How do you hold a surface that is oily in the middle and charged around the edge? That was the problem posed by this site on the molybdopterin synthase sulfur carrier subunit from Alphaproteobacteria, a small protein whose tail carries sulfur for molybdenum cofactor synthesis. Aromatic and aliphatic side chains lay on its strands, with acids, an arginine and a glutamine close by. A binder had to cover the oily part without leaving the charges unanswered.

Everything here, structures and effects on binding alike, was computed by scoring interfaces that a structure predictor had modelled; nothing was measured.

Target sequence: MPETTRTLHILYFAWLRERVGRSEEELDVPDRVRTVADLIEHLASRDVAHETAFQNRRTVRCAVNQEFAHPLTELQTGDEVAFFPPVTGG
Starting minibinder: MSKREKKKIIRDLLRKMVKDGREYQKKHKGETISAIDFLDEFVEKNKVSKEEEKIIRDFFKKRAKNKIIKADEKNEELEDYLYILLVSVYSQ

Predicted structure:
Amino acid sequence: MPETTRTLHILYFAWLRERVGRSEEELDVPDRVRTVADLIEHLASRDVAHETAFQNRRTVRCAVNQEFAHPLTELQTGDEVAFFPPVTGG
Amino acid sequence: MSKREKKKIIRDLLRKMVKDGREYQKKHKGETISAIDFLDEFVEKNKVSKEEEKIIRDFFKKRAKNKIIKADEKNEELEDYLYILLVSVYSQ
Repeated sequence: MPETTRTLHILYFAWLRERVGRSEEELDVPDRVRTVADLIEHLASRDVAHETAFQNRRTVRCAVNQEFAHPLTELQTGDEVAFFPPVTGG
Repeated sequence: MSKREKKKIIRDLLRKMVKDGREYQKKHKGETISAIDFLDEFVEKNKVSKEEEKIIRDFFKKRAKNKIIKADEKNEELEDYLYILLVSVYSQ
């Protein structure tokens, strides 16, 4: 049997977009990638661009399906996962 | 109208604004962009009802009254700002 995977739509905003080199991607992750924290670890292991983008976790916020997410938020196939910097003042 | 109904209207409009904001910024590349100027064009282009317009303008007045996207800062775009506003609606 092929491995089951979770298909995610990942969005990168602001300096994350610049550092990763793209604004979005669709990614199949193994079932063991269950939470936002797992996803960040998975992304950071892909290449130097992602590793650098996620190196300082305090500079990265996450939303799942347009709601702020916790590192322990669980992911499902079809989820939109957005990464962006913390809001700066207006 | 209830708080829940207003939230839904704001959220639905912001989703459309995120899409339109990317194209707006492309058309205004090299220019300083005002969130309010974008909102004015968005309301007219999408024929937003008077009721919805009042709701979204009140929302922007509290959060984005003076928000400017500077032309020389490539790491923040109108789309980024609008997406963050959209996410913030769920936190209220």

In the starting model, the binder's helix 4 did most of the work. Its Y83 lay against the target's L11 and F13 and hydrogen-bonded to the target's E80. The binder's V87 sat among the target's A63, Q66, E67 and F68, while its E77 and D80 formed salt bridges with the target's R17.

We began with E79W, at the start of helix 4. The predicted effect was positive, and the change was carried forward. The old glutamate had touched only the target's F13; the tryptophan reached L11, F13 and S23. The binder's R22 gained a salt bridge with the target's E24, although binder E77 lost its own with R17. A large aromatic probably suits this oily patch better than an acid does, and here the change stood alone.

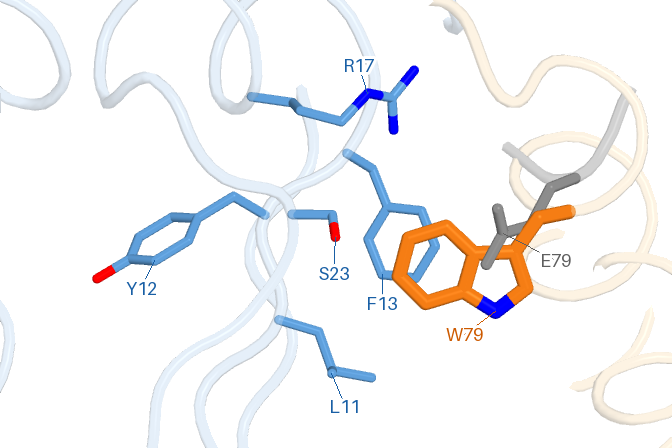
E79W on the binder, with the old side chain gray, the new one orange, and the target's L11, Y12, F13, R17 and S23 blue. Each close-up shows one of several predicted models, with close polar atoms joined by dashes; a bond that most other predictions lack is treated as absent in the text.

The next variant carried Y83K + S88W, both on helix 4. Its predicted effect was strongly negative, so the current lead stayed. Y83 had covered the target's L11, F13, Q66 and A82 and hydrogen-bonded to its E80, while S88 had only grazed F68. The new complex was not modelled with confidence, so its contacts can't be read. Lysine lacks tyrosine's aromatic ring, which may have mattered, but the two changes can't be separated.

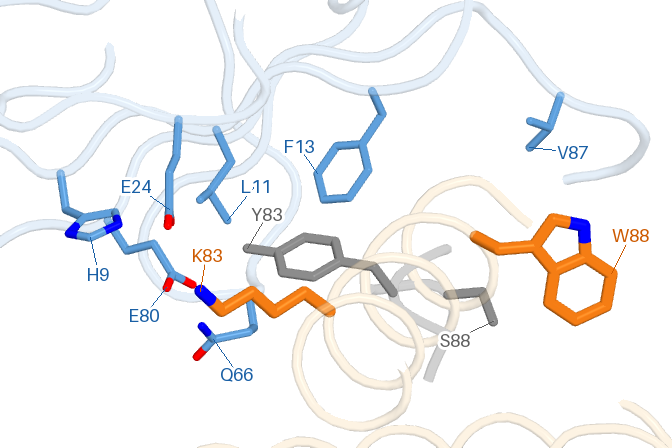
Y83K and S88W on the binder, near the target's H9, L11, F13, E24, Q66, E80 and V87.

Then came N75A + E77Y + V87A: two loop positions and one on helix 4. Again the predicted effect was strongly negative, and none of the three was kept. In the lead, the binder's V87 had filled a spot beside the target's A63, Q66 and F68; N75 had made slight contact with R17, and E77 no lasting contact. The model lost confidence in the pose. Alanine's smaller size may have left the V87 spot underfilled, though any of the three could have contributed.

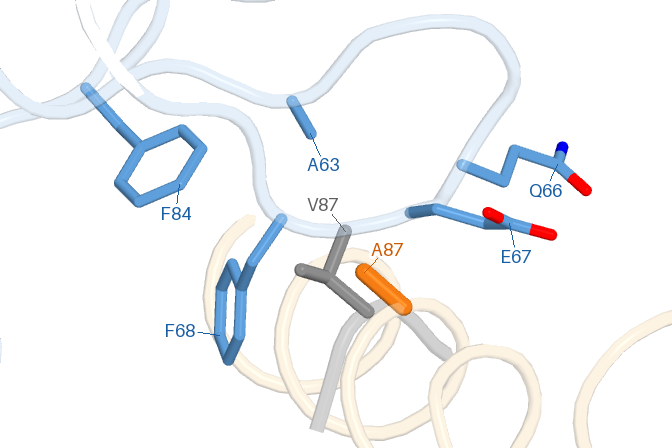
V87A on the binder, near the target's A63, Q66, E67, F68 and F84.

D20E + D80E + Y90N touched helix 1 once and helix 4 twice. This variant had a positive predicted effect, and all three changes joined the current lead. Residue 20 faced no target residue in either version. At 80, the longer acid kept the contact with F13 and the salt bridge with the target's R17, and added a hydrogen bond to the backbone of A14. Y90 had rested against E67; N90 instead hydrogen-bonded to the backbone of Q66. The extra polar contacts plausibly helped, but credit can't be divided.

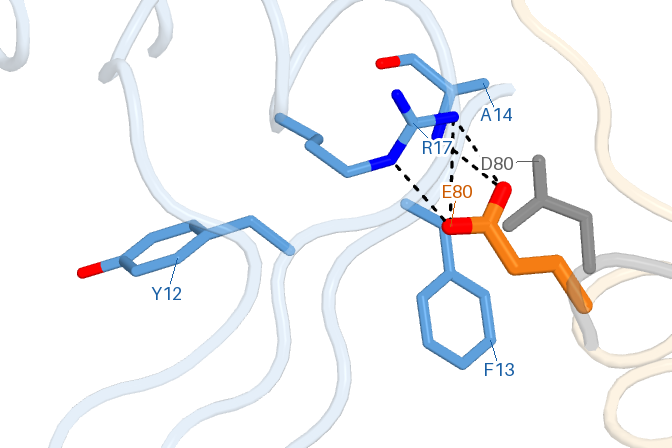
D80E on the binder, near the target's Y12, F13, A14 and R17.

With E44K + N66D + I69S, the changes fell on helix 2, helix 3 and a loop, all away from the target. The predicted effect was positive, and the trio was carried forward. None of these residues touched the target before or after, so the contacts offer no explanation.

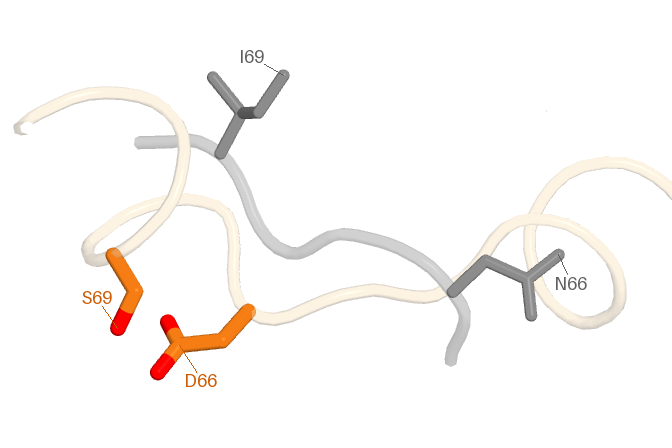
N66D and I69S on the binder, with the old binder laid onto the new pose and no target residue close enough to draw.

K74R + N75R + Y83M followed, two loop changes and one on helix 4. The predicted effect was negative, and the current lead was unchanged. K74 had contacted the target's W15, P85 and P86; R74 turned to V87 and G90. N75 had hydrogen-bonded to R17 through its backbone and to E18 through its side chain, and R75 held neither. M83 still touched F13 and Q66, but lost L11, A82 and the hydrogen bond to the target's E80. Methionine has no hydroxyl to replace that bond, a likely part of the cost.

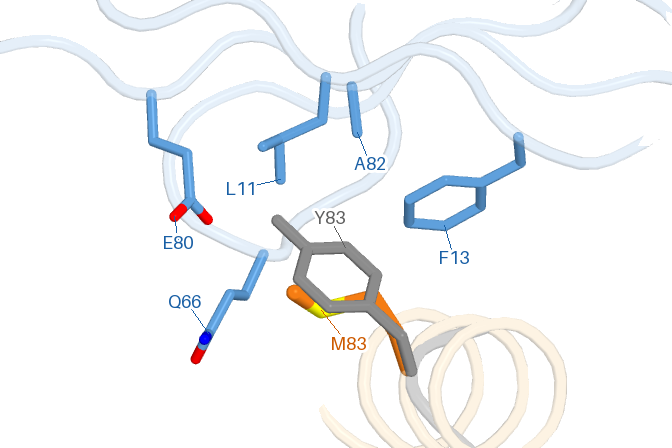
Y83M on the binder, near the target's L11, F13, Q66, E80 and A82.

Next, D12N + E77F paired a helix 1 position with the loop before helix 4. The predicted effect was positive, and both changes entered the current lead. Residue 12 met nothing on the target either way. E77 had both touched the target's R17 and formed a salt bridge with it; F77 kept only the touch. Losing a charge pair would not obviously help, so the contacts leave this gain largely unexplained.

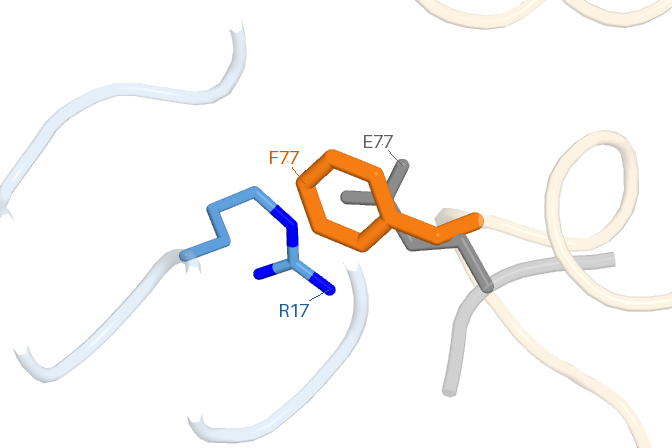
E77F on the binder, beside the target's R17.

R22E + F77W + N90Q changed helix 1, the loop and helix 4. The predicted effect was strongly negative; the lead stood. R22 had formed a salt bridge with the target's E24, and E22 made no lasting contact. W77 lost R17, Q90 lost the backbone of Q66, and the whole binder shifted. The binder's K26 also lost its bridge to E24. Putting an acid where a base had faced an acid probably hurt, but three changes were in play.

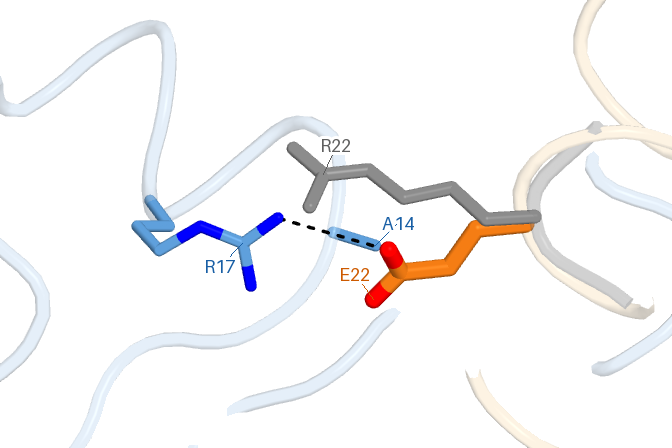
R22E on the binder, with the old binder laid onto the new pose, near the target's A14 and R17.

R22A + E80Q removed a charge from helix 1 and another from helix 4. Strongly negative was the predicted effect, and neither change was kept. A22 could not bridge to the target's E24. Q80 still touched F13 and still hydrogen-bonded to the backbone of A14, but its salt bridge with R17 was gone, as expected for a neutral side chain. Losing both charge pairs is a reasonable explanation, without saying which counted more.

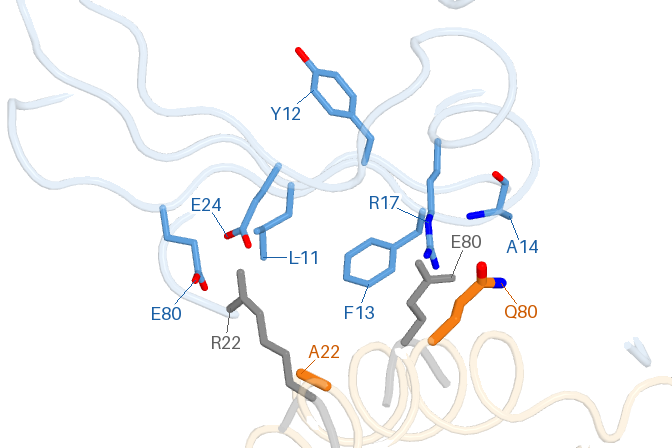
E80Q and R22A on the binder, near the target's L11, Y12, F13, A14, R17, E24 and E80.

K70Y + F77E + E80D put a tyrosine in one loop, an acid in another, and the shorter acid back on helix 4. The predicted effect was strongly negative, leaving the lead in place. Residue 70 met no target residue in either form. D80 kept every contact E80 had made, whereas E77 lost F77's contact with R17 and the binder's I84 let go of F13. The loss of aromatic contact at 77 may have contributed, but the contacts don't account for so large a drop.

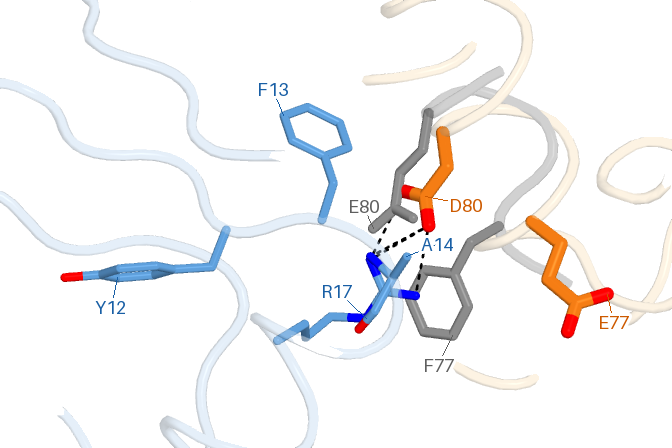
E80D and F77E on the binder, near the target's Y12, F13, A14 and R17.

On helix 4 alone, E80D + I84Y + V87F altered three contact residues. The predicted effect was strongly negative, and all three were dropped. I84 had lain against the target's F13, F84 and V87, while the binder's V87 had filled the spot by A63, Q66, E67 and F68. No trustworthy pose came back. Two larger aromatics may have been too bulky for those places, though this variant can't separate them from E80D.

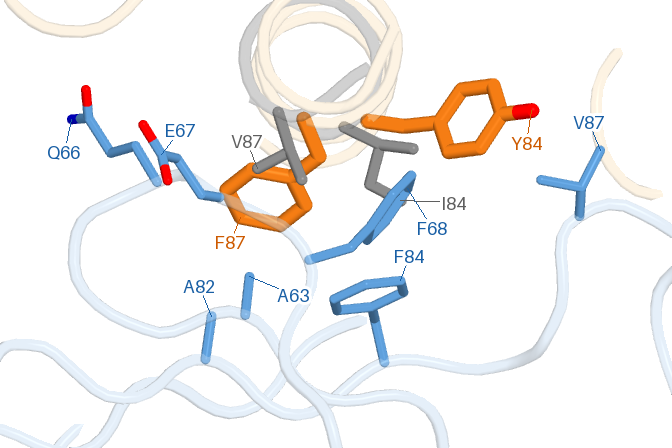
V87F and I84Y on the binder, near the target's A63, Q66, E67, F68, A82, F84 and V87.

E80R + S88E reversed one charge on helix 4 and added another. Its predicted effect was strongly negative, and the lead held. R80 reached the backbones of Y12 and S23 and still touched F13, but sat close to the target's R17, like charge near like. The binder's E76 took over the salt bridge with R17, while R22 and K26 both lost E24 and F77 lost R17. E88 touched the target's V87. Repulsion at R17 probably contributed.

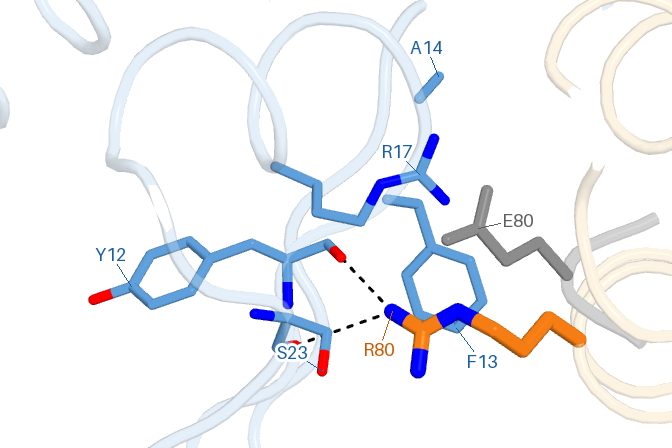
E80R on the binder, near the target's Y12, F13, A14, R17 and S23.

For R63Q + S88V, on helices 3 and 4, the predicted effect was neutral, and the current lead was retained. R63 had only brushed the target's G90, and Q63 lost even that. V88 made fuller contact with F68 than serine had. Any benefit from the added oily contact was evidently small, or offset by the other change.

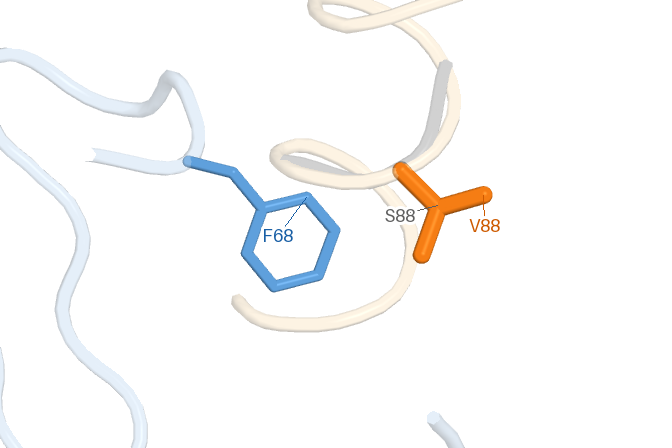
S88V on the binder, beside the target's F68.

E80R + V87F brought arginine to 80 with phenylalanine at 87. The predicted effect was strongly negative, so neither was adopted. R80 again sat near the target's R17, and the binder's D72 and E76 bridged to R17 instead. F87 kept A63, Q66 and F68, gained F84 and lost E67. The binder shifted, and R22 and K26 lost their bridges to E24. Like charges at R17 are again a likely factor, with F87's share unknown.

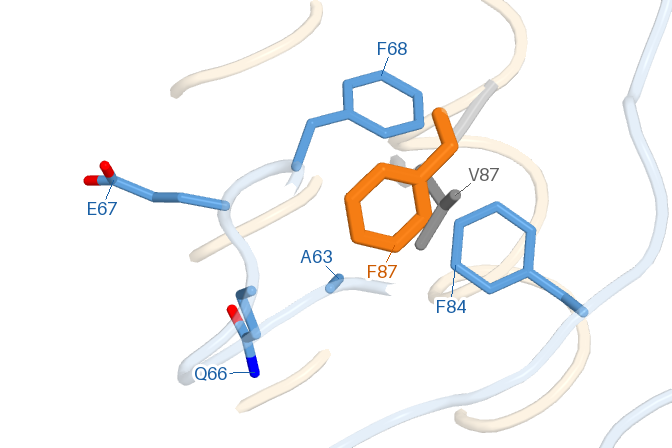
V87F on the binder, with the old binder laid onto the new pose, near the target's A63, Q66, E67, F68 and F84.

R15P + F77W changed helix 1 and the loop. Here the predicted effect was negative, and the lead remained. R15 had made only slight contact with the target's Q66, which P15 lost. W77 no longer touched R17, though the backbone of the binder's K74 now hydrogen-bonded to it, and K26 lost its bridge to E24. Tryptophan's extra size may not fit at 77, but proline can also disturb a helix.

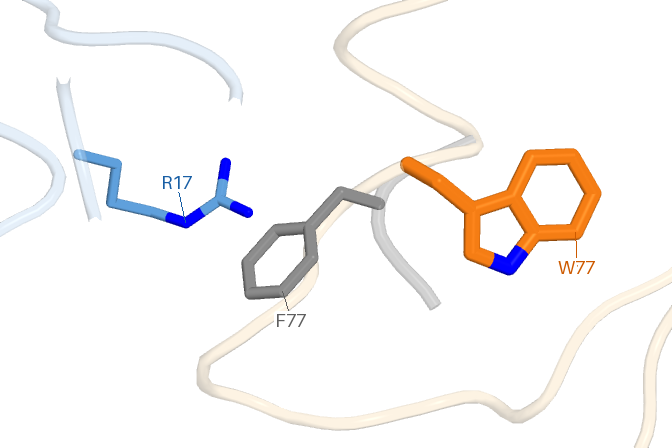
F77W on the binder, beside the target's R17.

R63E + K67F + N90E spanned helix 3, a loop and helix 4. The predicted effect was negative, and the lead kept its own residues. E63 lost the slight contact with G90, and F67 moved from the target's G89 to its V87. E90 gave up the hydrogen bond to the backbone of Q66 and sat near E67, another acid. That repulsion probably counted against the variant, alongside whatever the other changes did.

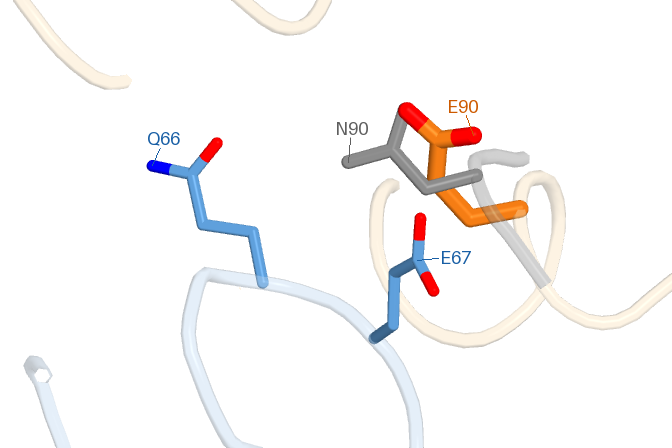
N90E on the binder, near the target's Q66 and E67.

K26P + I84G + S91D reached from helix 1 to the end of helix 4. The predicted effect was strongly negative, and none was kept. P26 could not bridge to the target's E24. G84 lost F13, F84 and V87, and D91 still touched F68 but lost the hydrogen bond to its backbone. Glycine has no side chain with which to cover an oily surface, which likely explains part of the loss.

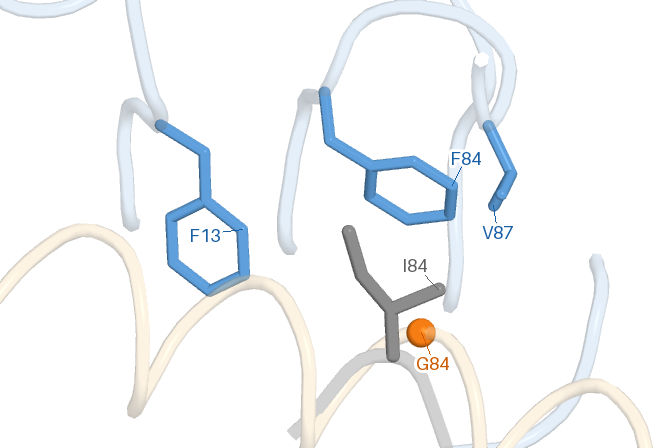
I84G on the binder, near the target's F13, F84 and V87.

L86M was tested alone on helix 4. The predicted effect was negative, and leucine stayed. Yet M86 touched the target's Q66 more fully than L86 had, so the contacts don't explain the result.

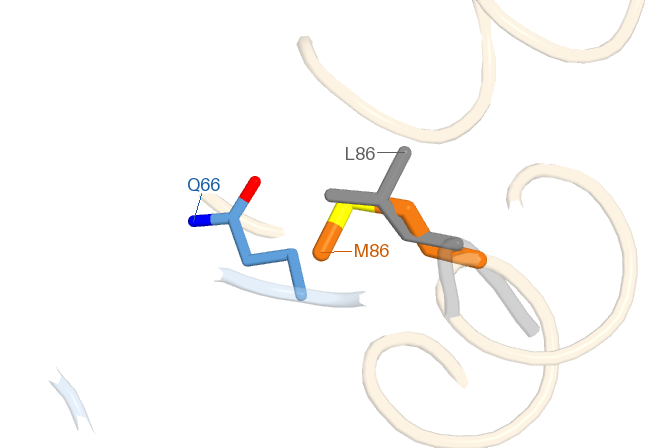
L86M on the binder, beside the target's Q66.

F77E + E80V + V87N struck three contact positions at once. The predicted effect was strongly negative, and the current lead was left intact. F77 had met R17, E80 had bridged to it, and the binder's V87 had filled the spot by A63, Q66, E67 and F68. The pose could not be modelled reliably. Valine can't supply E80's charge, and asparagine is more polar than valine; either may have hurt.

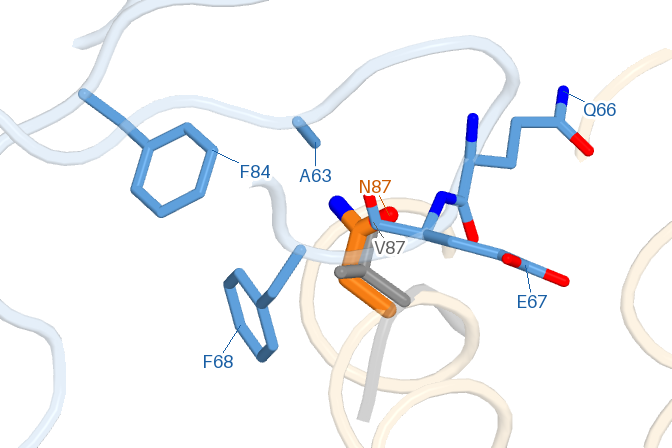
V87N on the binder, near the target's A63, Q66, E67, F68 and F84.

The best design overall was therefore the lead that had included D12N + E77F. Its predicted improvement over the start was large, and its interface was modelled with confidence.

Final minibinder: MSKREKKKIIRNLLRKMVKEGREYQKKHKGETISAIDFLDEFVKKNKVSKEEEKIIRDFFKKRAKDKISKADEKNEFLWEYLYILLVSVNSQ

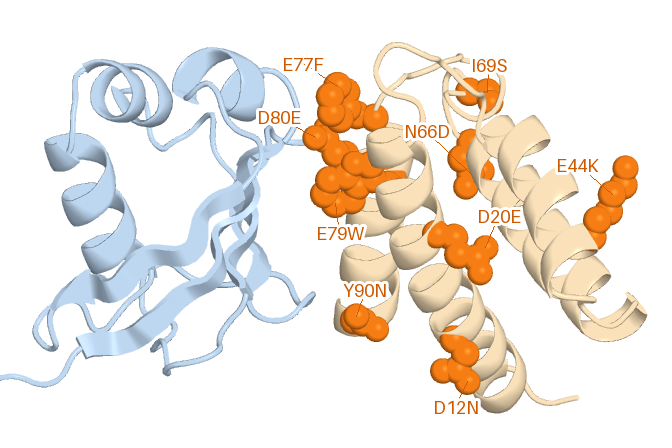
The whole final complex, with the target pale blue, the binder pale orange, and the side chains that differ from the start as orange spheres.

So what does this target want from a binder? For its oily centre, the predictions favor W79, Y83, I84 and V87 on helix 4. Only tryptophan's gain was isolated. At 83, lysine and methionine both appeared in losing variants; at 84, so did tyrosine and glycine; at 87, so did alanine, phenylalanine and asparagine. All of those came with other changes.

For the target's R17, the predictions favor an acid at 80. Glutamate is the current choice, and aspartate could make the same contacts. Glutamine and valine give up the charge, and arginine brings a like one. Phenylalanine is favored at 77, but the reason is unclear, and its rivals were never tested alone. For the target's E24, bases at 22 and 26 look useful, and an acid at 22 is best avoided.

At the far end of helix 4, N90 and S91 offer small polar side chains to the target's backbone, and an acid at 90 sits too near E67. L86 is worth keeping, on the evidence of a single clean test. Position 88 looks more forgiving, at least of valine. And since changes far from the interface also came with a predicted gain, contacts alone don't tell the whole story.